# Mutating a nanobody against a fungal ABM domain

The surface covered by this nanobody was a helix and the loop that follows it, on an ABM domain-containing protein from the fungal group leotiomyceta. The helix offered lysines beside hydrophobic side chains, while the loop was rich in small residues and prolines. All structures and binding changes described here were computed, and none was measured.

Target sequence, possibly one domain of a larger protein: MKMMLPFPKIPTFVHYELVPSGSGVAQKMSEEVAIVAIIQPAPGKLDRVRELFKAGLEYMQANEPETLEFSIYEEHGEAGVKLFMVERYASQAAMHKHESSDNYKAFFKTMMDEEILAGPPTISKGKYWLALRR

Starting nanobody (VHH): QVQLQESGGGLVQPGGSLRLSCAASGSTSSIFAMGWYRQVPGKERELVATIDKFDDTKFADSARGRFTISRGNAKNTVYLQMNNLKPEDTAVYYCWSFSLLPGSWKTWGQGTQVTVSS

Folding the sequences together gives this model.
């Protein structure tokens, strides 16, 4: 059995209001909103979920310049795969525009109709406190 | 949380009509879809009809053409109009909702009995 490695150091976040940017970027970043979401595909549905997110990213790339980040991480564990979405929007209005899009509507209709998730998503909405950016 | 309350069930003759109502309360702004399932004793619940927050509807084959689903002005109430009822429509009808809240992801009402017999 492989020994567990020490837990990695918690990432340091740059506080948007405390980090001097030398420009107006700090003010725009303080308006940003974030979502962290977790989903688990239902048995046999992982490839279908991957297809839907891939199509969604293409849509967002083409249509949503104010969706600043939509990163999808896969955790492969003994209980199956979990997908973690890290989402960043330029403003509350940008997030609402994303949630009102035809892409968002189609995704959630498919999620409901095809029963592609094993249970309810975990969704946490907030703002960045601190971030390390290079 | 979301709570659902059904009403409008009862006894009706074949060929008759009933209108079921479902009122949602609580965190209703999180509701993505509402609808109706039904259950005959000894069988699993089966879909009858749904209406989503974009007003798109979906019907089971057995209901298509005879049943309609609509939403009240405040969007917290959903109606199932059932026409040309048949004995095989006899069941307990459950209001159902789908929301993004973990504690209310899929919520069921208590059910209302519909009985179609001569």
């Amino acid at each position: 059995m492989k020994m567990m490695l020490p837990f990695p150091k918690i990432p340091t976040f740059v506080h948007y209001e405390l980090v001097p940017s030398g420009s107006g970027v700090a003010q725009k970043m303080s308006e940003e909103v974030a979502i962290v979401a977790i989903i688990q595909p239902a048995p046999g549905k992982l490839d279908r979920v991957r297809e839907l997110f891939k199509a969604g990213l293409e849509y967002m790339q083409a249509n949503e310049p104010e969706t600043l980040e939509f990163s999808i991480y896969e955790e492969h564990g003994e209980a199956g795969v979990k997908l973690f979405m890290v989402e960043r929007y330029a403003s509350q209005a940008a997030m609402h525009k994303h949630e009102s899009s035809d892409n968002y509507k189609a995704f959630f209709k498919t999620m409901m109709d095809e029963e592609i998730l094993a249970g309810p998503p975990t969704i946490s909405k907030g703002k960045y406190w601190l971030a390390l950016r290079r | 949380q979301v709570q659902l309350q059904e009403s409008g069930g009862g006894l009706v003759q074949p060929g008759g009509s009933l209108r079921l109502s479902c009122a949602a309360s609580g965190s209703t702004s999180s509701i993505f879809a509402m609808g109706w399932y039904r259950q005959v004793p000894g069988k699993e619940r089966e879909l009858v009809a749904t209406i989503d927050k974009f007003d798109d509807t979906k019907f089971a084959d057995s209901a298509r053409g005879r049943f309609t689903i609509s939403r009240g002005n405040a969007k917290n109430t959903v109606y199932l109009q059932m026409n040309n009822l048949k004995p095989e429509d006899t069941a307990v009808y459950y209001c159902w909702s789908f929301s993004l809240l973990p504690g209310s992801w899929k919520t069921w009402g208590q059910g209302t009995q519909v009985t179609v017999s001569s």

Residues are numbered sequentially along each chain, without an antibody numbering scheme. At the start, the binder's CDR1 lay against the target helix, CDR2 formed salt bridges with it, and CDR3 spanned helix and loop. Each trial mutated the incumbent, the best design up to that point, and was compared with it.

## Trial 1: Phe32Thr

The binder's Phe32, in CDR1, rested on the target's Phe108, Lys109 and Met112. Replacing it with threonine was predicted to weaken binding. The variant could not be placed reliably on the target, so its contacts were unknown. Threonine's short, branched side chain may have been unable to reach the helix.

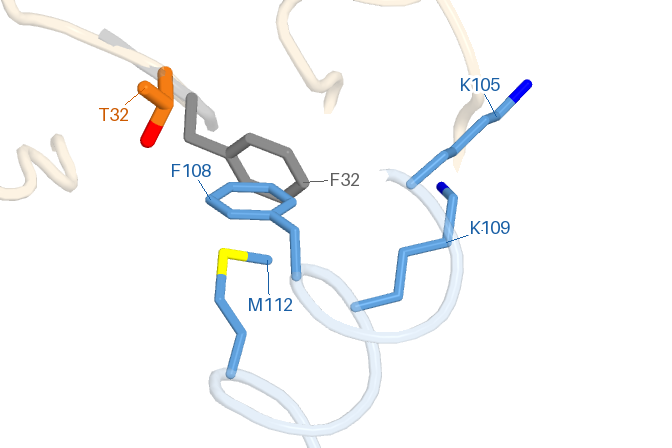
Phe32Thr beside target Lys105, Phe108, Lys109 and Met112, with the old side chain gray, the new one orange and target residues blue. The close-ups each come from a single predicted structure, whose polar contacts are dashed; the text goes by what most predictions agree on, which may be fewer bonds.

## Trial 2: Phe32Trp/Trp105His

This pair enlarged the binder's ring at 32 and shrank CDR3's Trp105, which lay across the target loop at Leu117, Gly119 and Pro120. Predicted affinity was far lower. With no dependable model of the complex, crowding at the helix and lost coverage of the loop both remained possible.

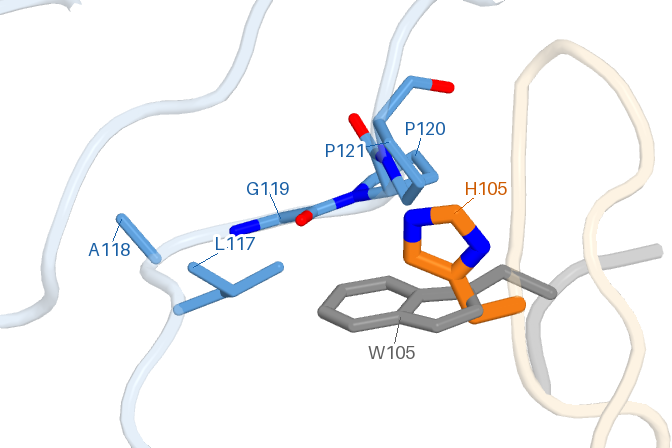
Trp105His near target Leu117 through Pro121, with the variant overlaid on the earlier pose.

## Trial 3: Phe32Leu/Ala33Met/Phe54Tyr/Trp105Phe

Besides Phe32 on the helix and Trp105 on the loop, this trial altered the binder's Ala33, which touched target Met112, and Phe54, which touched target Lys105. The variant ranked worse, and its binding mode was uncertain. Although the substitutions kept largely hydrophobic side chains, their combined change in shape may have spoiled the fit.

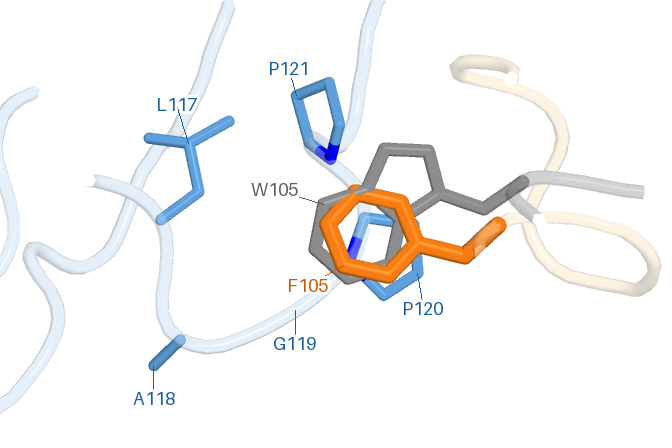
Trp105Phe beside target Leu117 through Pro121.

## Trial 4: Phe32Ala/Asp52Tyr/Phe54Tyr/Trp105His

The binder's Asp52, in CDR2, formed a salt bridge with target Lys109. It was mutated along with the aromatics Phe32 and Phe54 on the helix and Trp105 on the loop. The set was predicted to be severely damaging. No clear arrangement emerged, and with every CDR altered, the loss could not be traced to one mutation.

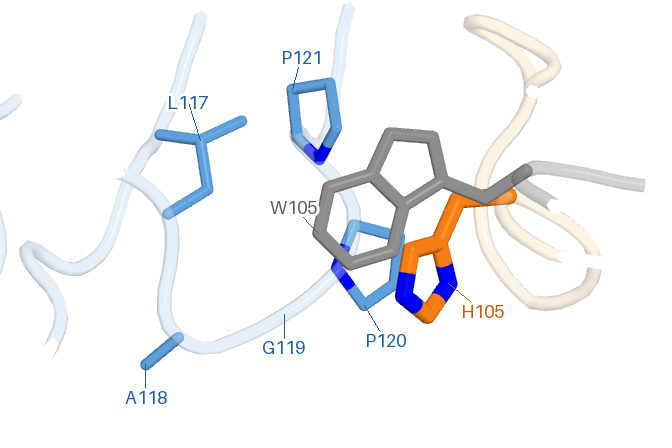
Trp105His next to target Leu117 through Pro121.

## Trial 5: Asp56Glu/Trp105Arg

The binder's Asp56 paired with target Lys105 and Lys109. Glutamate lengthened this acid, while arginine replaced the tryptophan on the target loop. Predicted binding weakened sharply, and the complex was poorly defined. A flexible, charged arginine plausibly suited the nonpolar loop badly, though the glutamate may also have contributed.

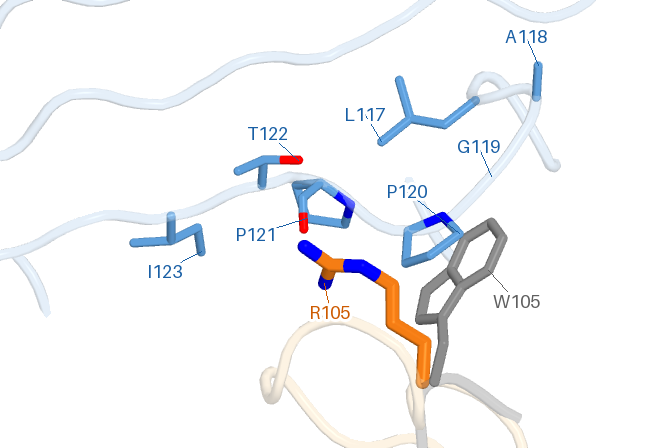
Trp105Arg near target Leu117 through Ile123, superimposed on the earlier pose.

## Trial 6: Phe32Leu/Asp56Gly/Phe98Trp/Trp105Pro

Phe98, in the binder's CDR3, sat against target Met111 and Met112. It was enlarged, while Phe32 on the helix, the lysine-pairing Asp56 and Trp105 on the loop all became smaller. This combination ranked worse. Its contacts could not be established. Proline offers little surface and constrains the backbone, but it was only one candidate cause.

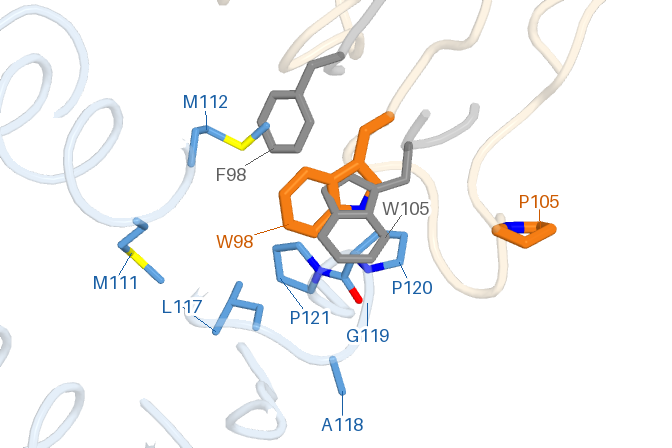
Phe98Trp and Trp105Pro with target Met111, Met112 and Leu117 through Pro121.

## Trial 7: Asp52Trp/Asp56Trp

Both CDR2 aspartates, which paired with the target's helix lysines, became tryptophan. Predicted affinity was much lower. The modelling gave no trustworthy placement. Two bulky rings may have crowded the helix, and neither could form a salt bridge.

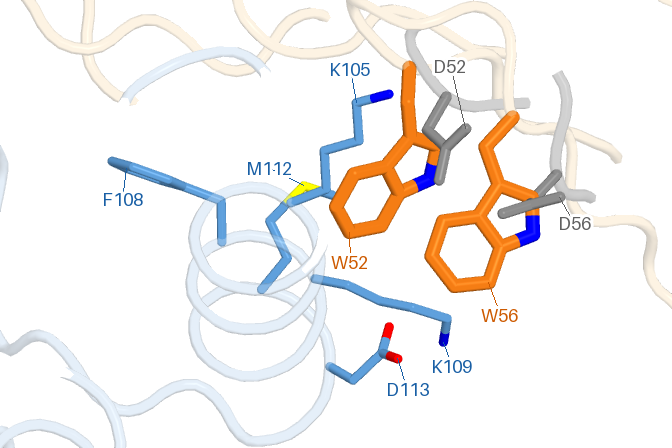
Asp52Trp and Asp56Trp facing target Lys105, Phe108, Lys109, Met112 and Asp113.

## Trial 8: Met34Arg

The binder's Met34, in CDR1, made no consistent contact with the target. Arginine was predicted to be tolerated, with little change either way, and the starting design remained the incumbent. The new side chain also stayed clear of the target, which probably explained the indifference.

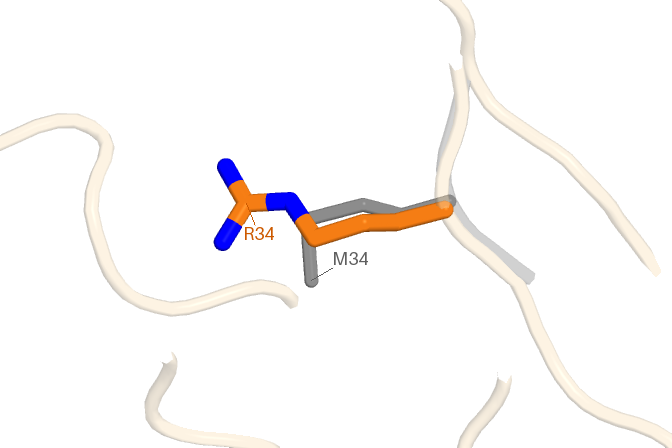
Met34Arg, with no target residue near enough to draw.

## Trial 9: Trp105His

Here the binder's tryptophan on target Leu117, Gly119 and Pro120 was changed alone. Histidine was predicted to weaken binding. The variant's position was unresolved, but the loss belonged to this mutation. A smaller, more polar ring probably covered the loop less well than tryptophan's broad face.

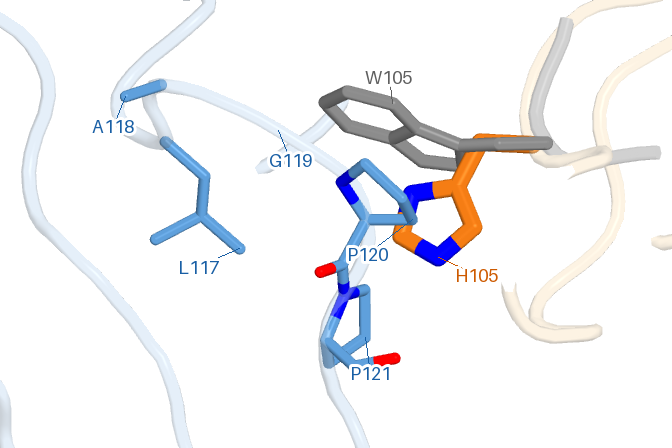
Trp105His by target Leu117 through Pro121, laid over the earlier pose.

## Trial 10: Phe32Trp/Lys58Tyr

The binder's Phe32 touched the helix, and Lys58, in CDR2, formed a salt bridge with target Asp113. With tryptophan and tyrosine in their places, the design ranked worse. No reliable structure showed whether added bulk or the missing charge mattered more.

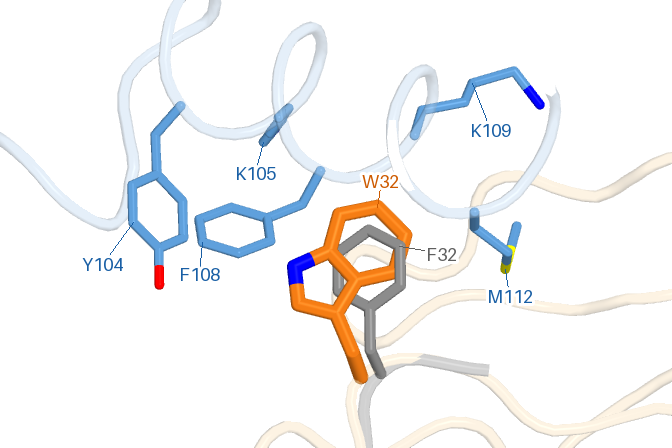
Phe32Trp beside target Tyr104, Lys105, Phe108, Lys109 and Met112.

## Trial 11: Thr28Val/Asp56Gly/Thr57Leu/Leu100Phe

The binder's Thr28 and Thr57 had no steady contacts, Asp56 paired with target Lys105 and Lys109, and Leu100, in CDR3, touched target Phe108. Together the four mutations were predicted to strengthen binding, and all were carried into a new incumbent.

Phe100 met target Phe108, Met111, Leu117 and Pro121, linking helix and loop. Gly56 and Leu57 only grazed target Lys109, and Val28 stayed off the interface. Wider hydrophobic contact was a plausible source of the gain, though no mutation was isolated. The Asp56 salt bridges were evidently dispensable in this combination.

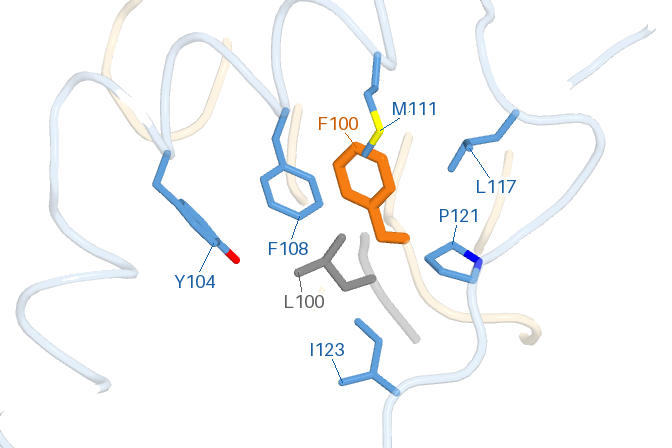
Leu100Phe among target Tyr104, Phe108, Met111, Leu117, Pro121 and Ile123.

## Trial 12: Phe54Glu/Leu57Asp/Leu101Asp/Trp105Met

The binder's Phe54 rested on target Lys105 and Trp105 on the loop, while Leu57 and Leu101 brushed target Lys109 and Pro120, respectively. Three acids and a methionine in their places were predicted to be highly damaging. The complex could not be modelled with confidence. Despite the target's lysines, negative charge apparently did not compensate for the hydrophobic surface removed.

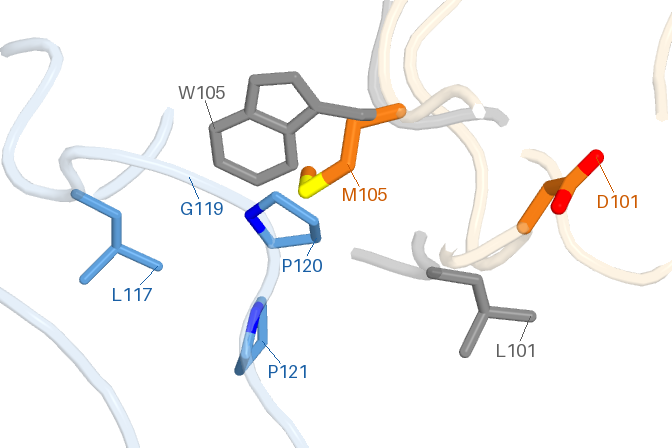
Trp105Met and Leu101Asp near target Leu117, Gly119, Pro120 and Pro121, overlaid on the earlier pose.

## Trial 13: Phe32Leu/Met34Arg/Phe54Tyr/Trp105Phe

This set changed the binder's Phe32 and Phe54 on the helix, Trp105 on the loop and the noncontacting Met34. Predicted affinity was about the same, so the incumbent stayed.

Leu32 kept only target Phe108, Phe105 kept Gly119 and Pro120, and Tyr54 spread over Tyr104, Lys105 and Phe108. Arg34 remained out of contact. Among other shifts, the binder's Lys58 regained its salt bridge with target Asp113, while Asp52 lost its own with Lys109. Gains and losses may have cancelled. Three of these mutations had appeared in trial 3, so Ala33Met, Met34Arg or the changed background could account for the different result.

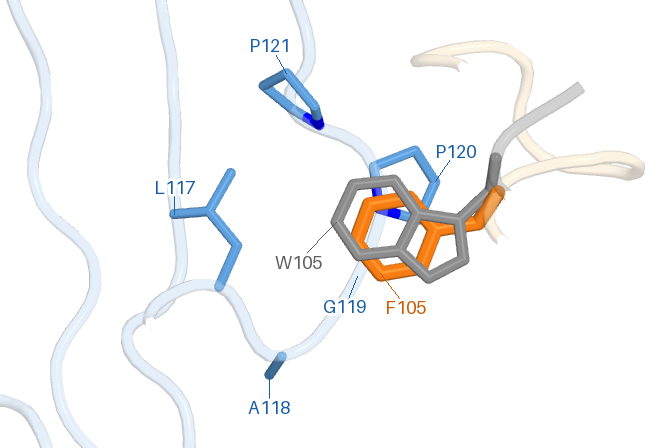
Trp105Phe against target Leu117 through Pro121.

## Trial 14: Phe32Lys

The binder's Phe32, still touching target Phe108, Lys109 and Met112, became lysine. This was predicted to be advantageous, and Lys32 joined the incumbent.

Lys32 touched only target Phe108, but its neighbors rearranged. The binder's Asp52 traded its salt bridge with Lys109 for contact with Phe108, and Phe54 gained Tyr104 and Phe108, while Phe100 lost Leu117. Unlike threonine, lysine has a long, flexible hydrocarbon stem, which may have reached Phe108 while letting CDR2 settle closer. The two were tried on different backgrounds, however.

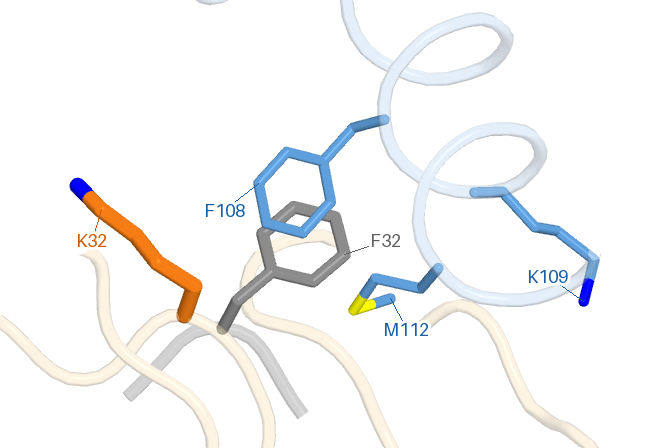
Phe32Lys beside target Phe108, Lys109 and Met112.

## Trial 15: Phe54Val

The binder's Phe54 now lay against target Tyr104, Lys105 and Phe108. Valine ranked far worse, with no credible placement on the target. It was probably too short to span this patch, which both phenylalanine and tyrosine had covered.

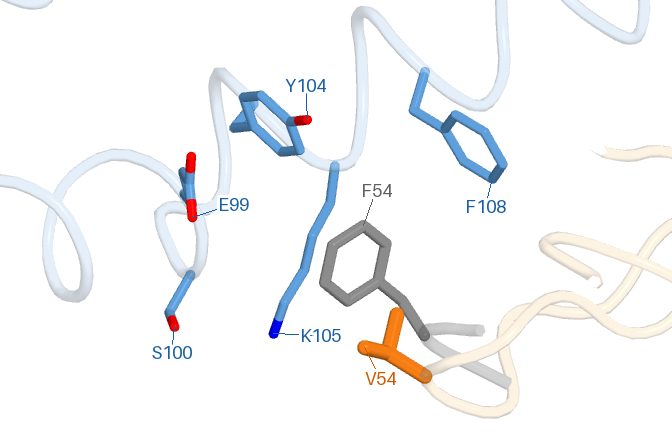
Phe54Val near target Glu99, Ser100, Tyr104, Lys105 and Phe108.

## Trial 16: Phe98Leu/Gly103Asp

In CDR3, Phe98 at this stage touched target Met112, and Gly103 had no regular partner. Predicted affinity was higher with the pair, and both mutations were carried forward.

Leu98 kept the Met112 contact, and Asp103 stayed away from the target. The binder's Lys53 gained contact with target Phe108, while Phe100 lost Met111. These shifts did not clearly explain the gain, and neither mutation could be credited alone.

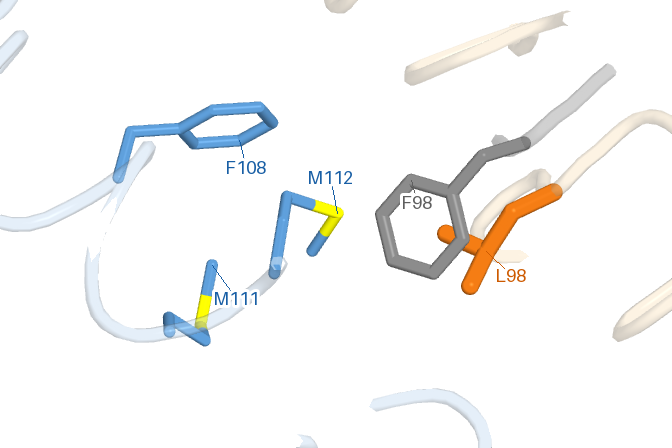
Phe98Leu beside target Phe108, Met111 and Met112.

## Trial 17: Trp105Thr

The binder's Trp105 covered target Leu117, Ala118, Gly119 and Pro120. Threonine was predicted to weaken binding greatly, leaving the incumbent unchanged. The resulting complex was uncertain, but a small polar side chain probably left the loop uncovered.

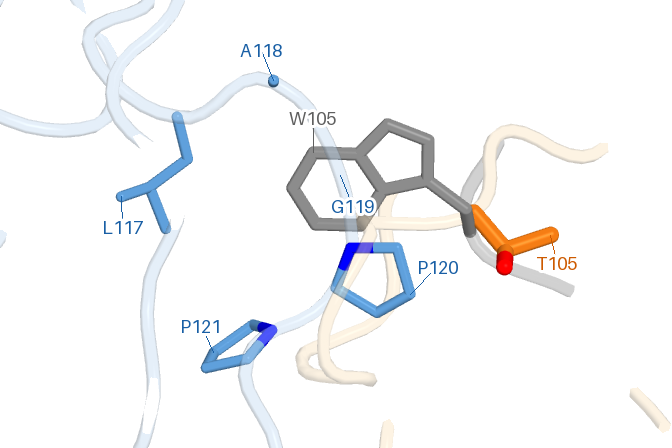
Trp105Thr near target Leu117 through Pro121, superimposed on the earlier pose.

## The resulting design

The best design came from trial 16 and carried Thr28Val/Phe32Lys/Asp56Gly/Thr57Leu/Phe98Leu/Leu100Phe/Gly103Asp. Its predicted affinity was far higher than that of the start, although its interface was modelled with only moderate confidence.

Final sequence: QVQLQESGGGLVQPGGSLRLSCAASGSVSSIKAMGWYRQVPGKERELVATIDKFDGLKFADSARGRFTISRGNAKNTVYLQMNNLKPEDTAVYYCWSLSFLPDSWKTWGQGTQVTVSS

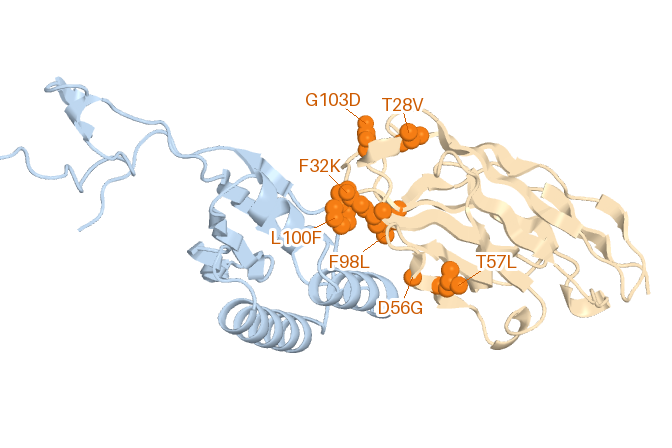
The whole final complex, with the target pale blue, the binder pale orange and side chains that differ from the start as orange spheres.

## What this target wants from a binder

The predictions favored broad rings at two binder positions. Position 105 covered the target loop from Leu117 to Pro120 and suited tryptophan, with phenylalanine tolerated in one combination. Position 54 covered target Tyr104, Lys105 and Phe108 and suited phenylalanine, with tyrosine tolerated in that same combination.

Around target Phe108, the predictions favored lysine over phenylalanine at binder position 32, alongside Asp52 and Lys53. Hydrophobic side chains filled out CDR3, with Leu98 on target Met112 and Phe100 on Pro121 and Ile123, though each arrived with other mutations. The binder's Leu57 hydrogen-bonded through its backbone to target Lys109, and Lys58 to the backbone of Asp113. None of the starting salt bridges survived, so preserving them was not a requirement.

The predictions argued most clearly against smaller polar residues at binder position 105, valine at 54, threonine at 32 in the starting design, and paired tryptophans at 52 and 56. They also disfavored trading several hydrophobic side chains for acids, even opposite a helix bearing lysines.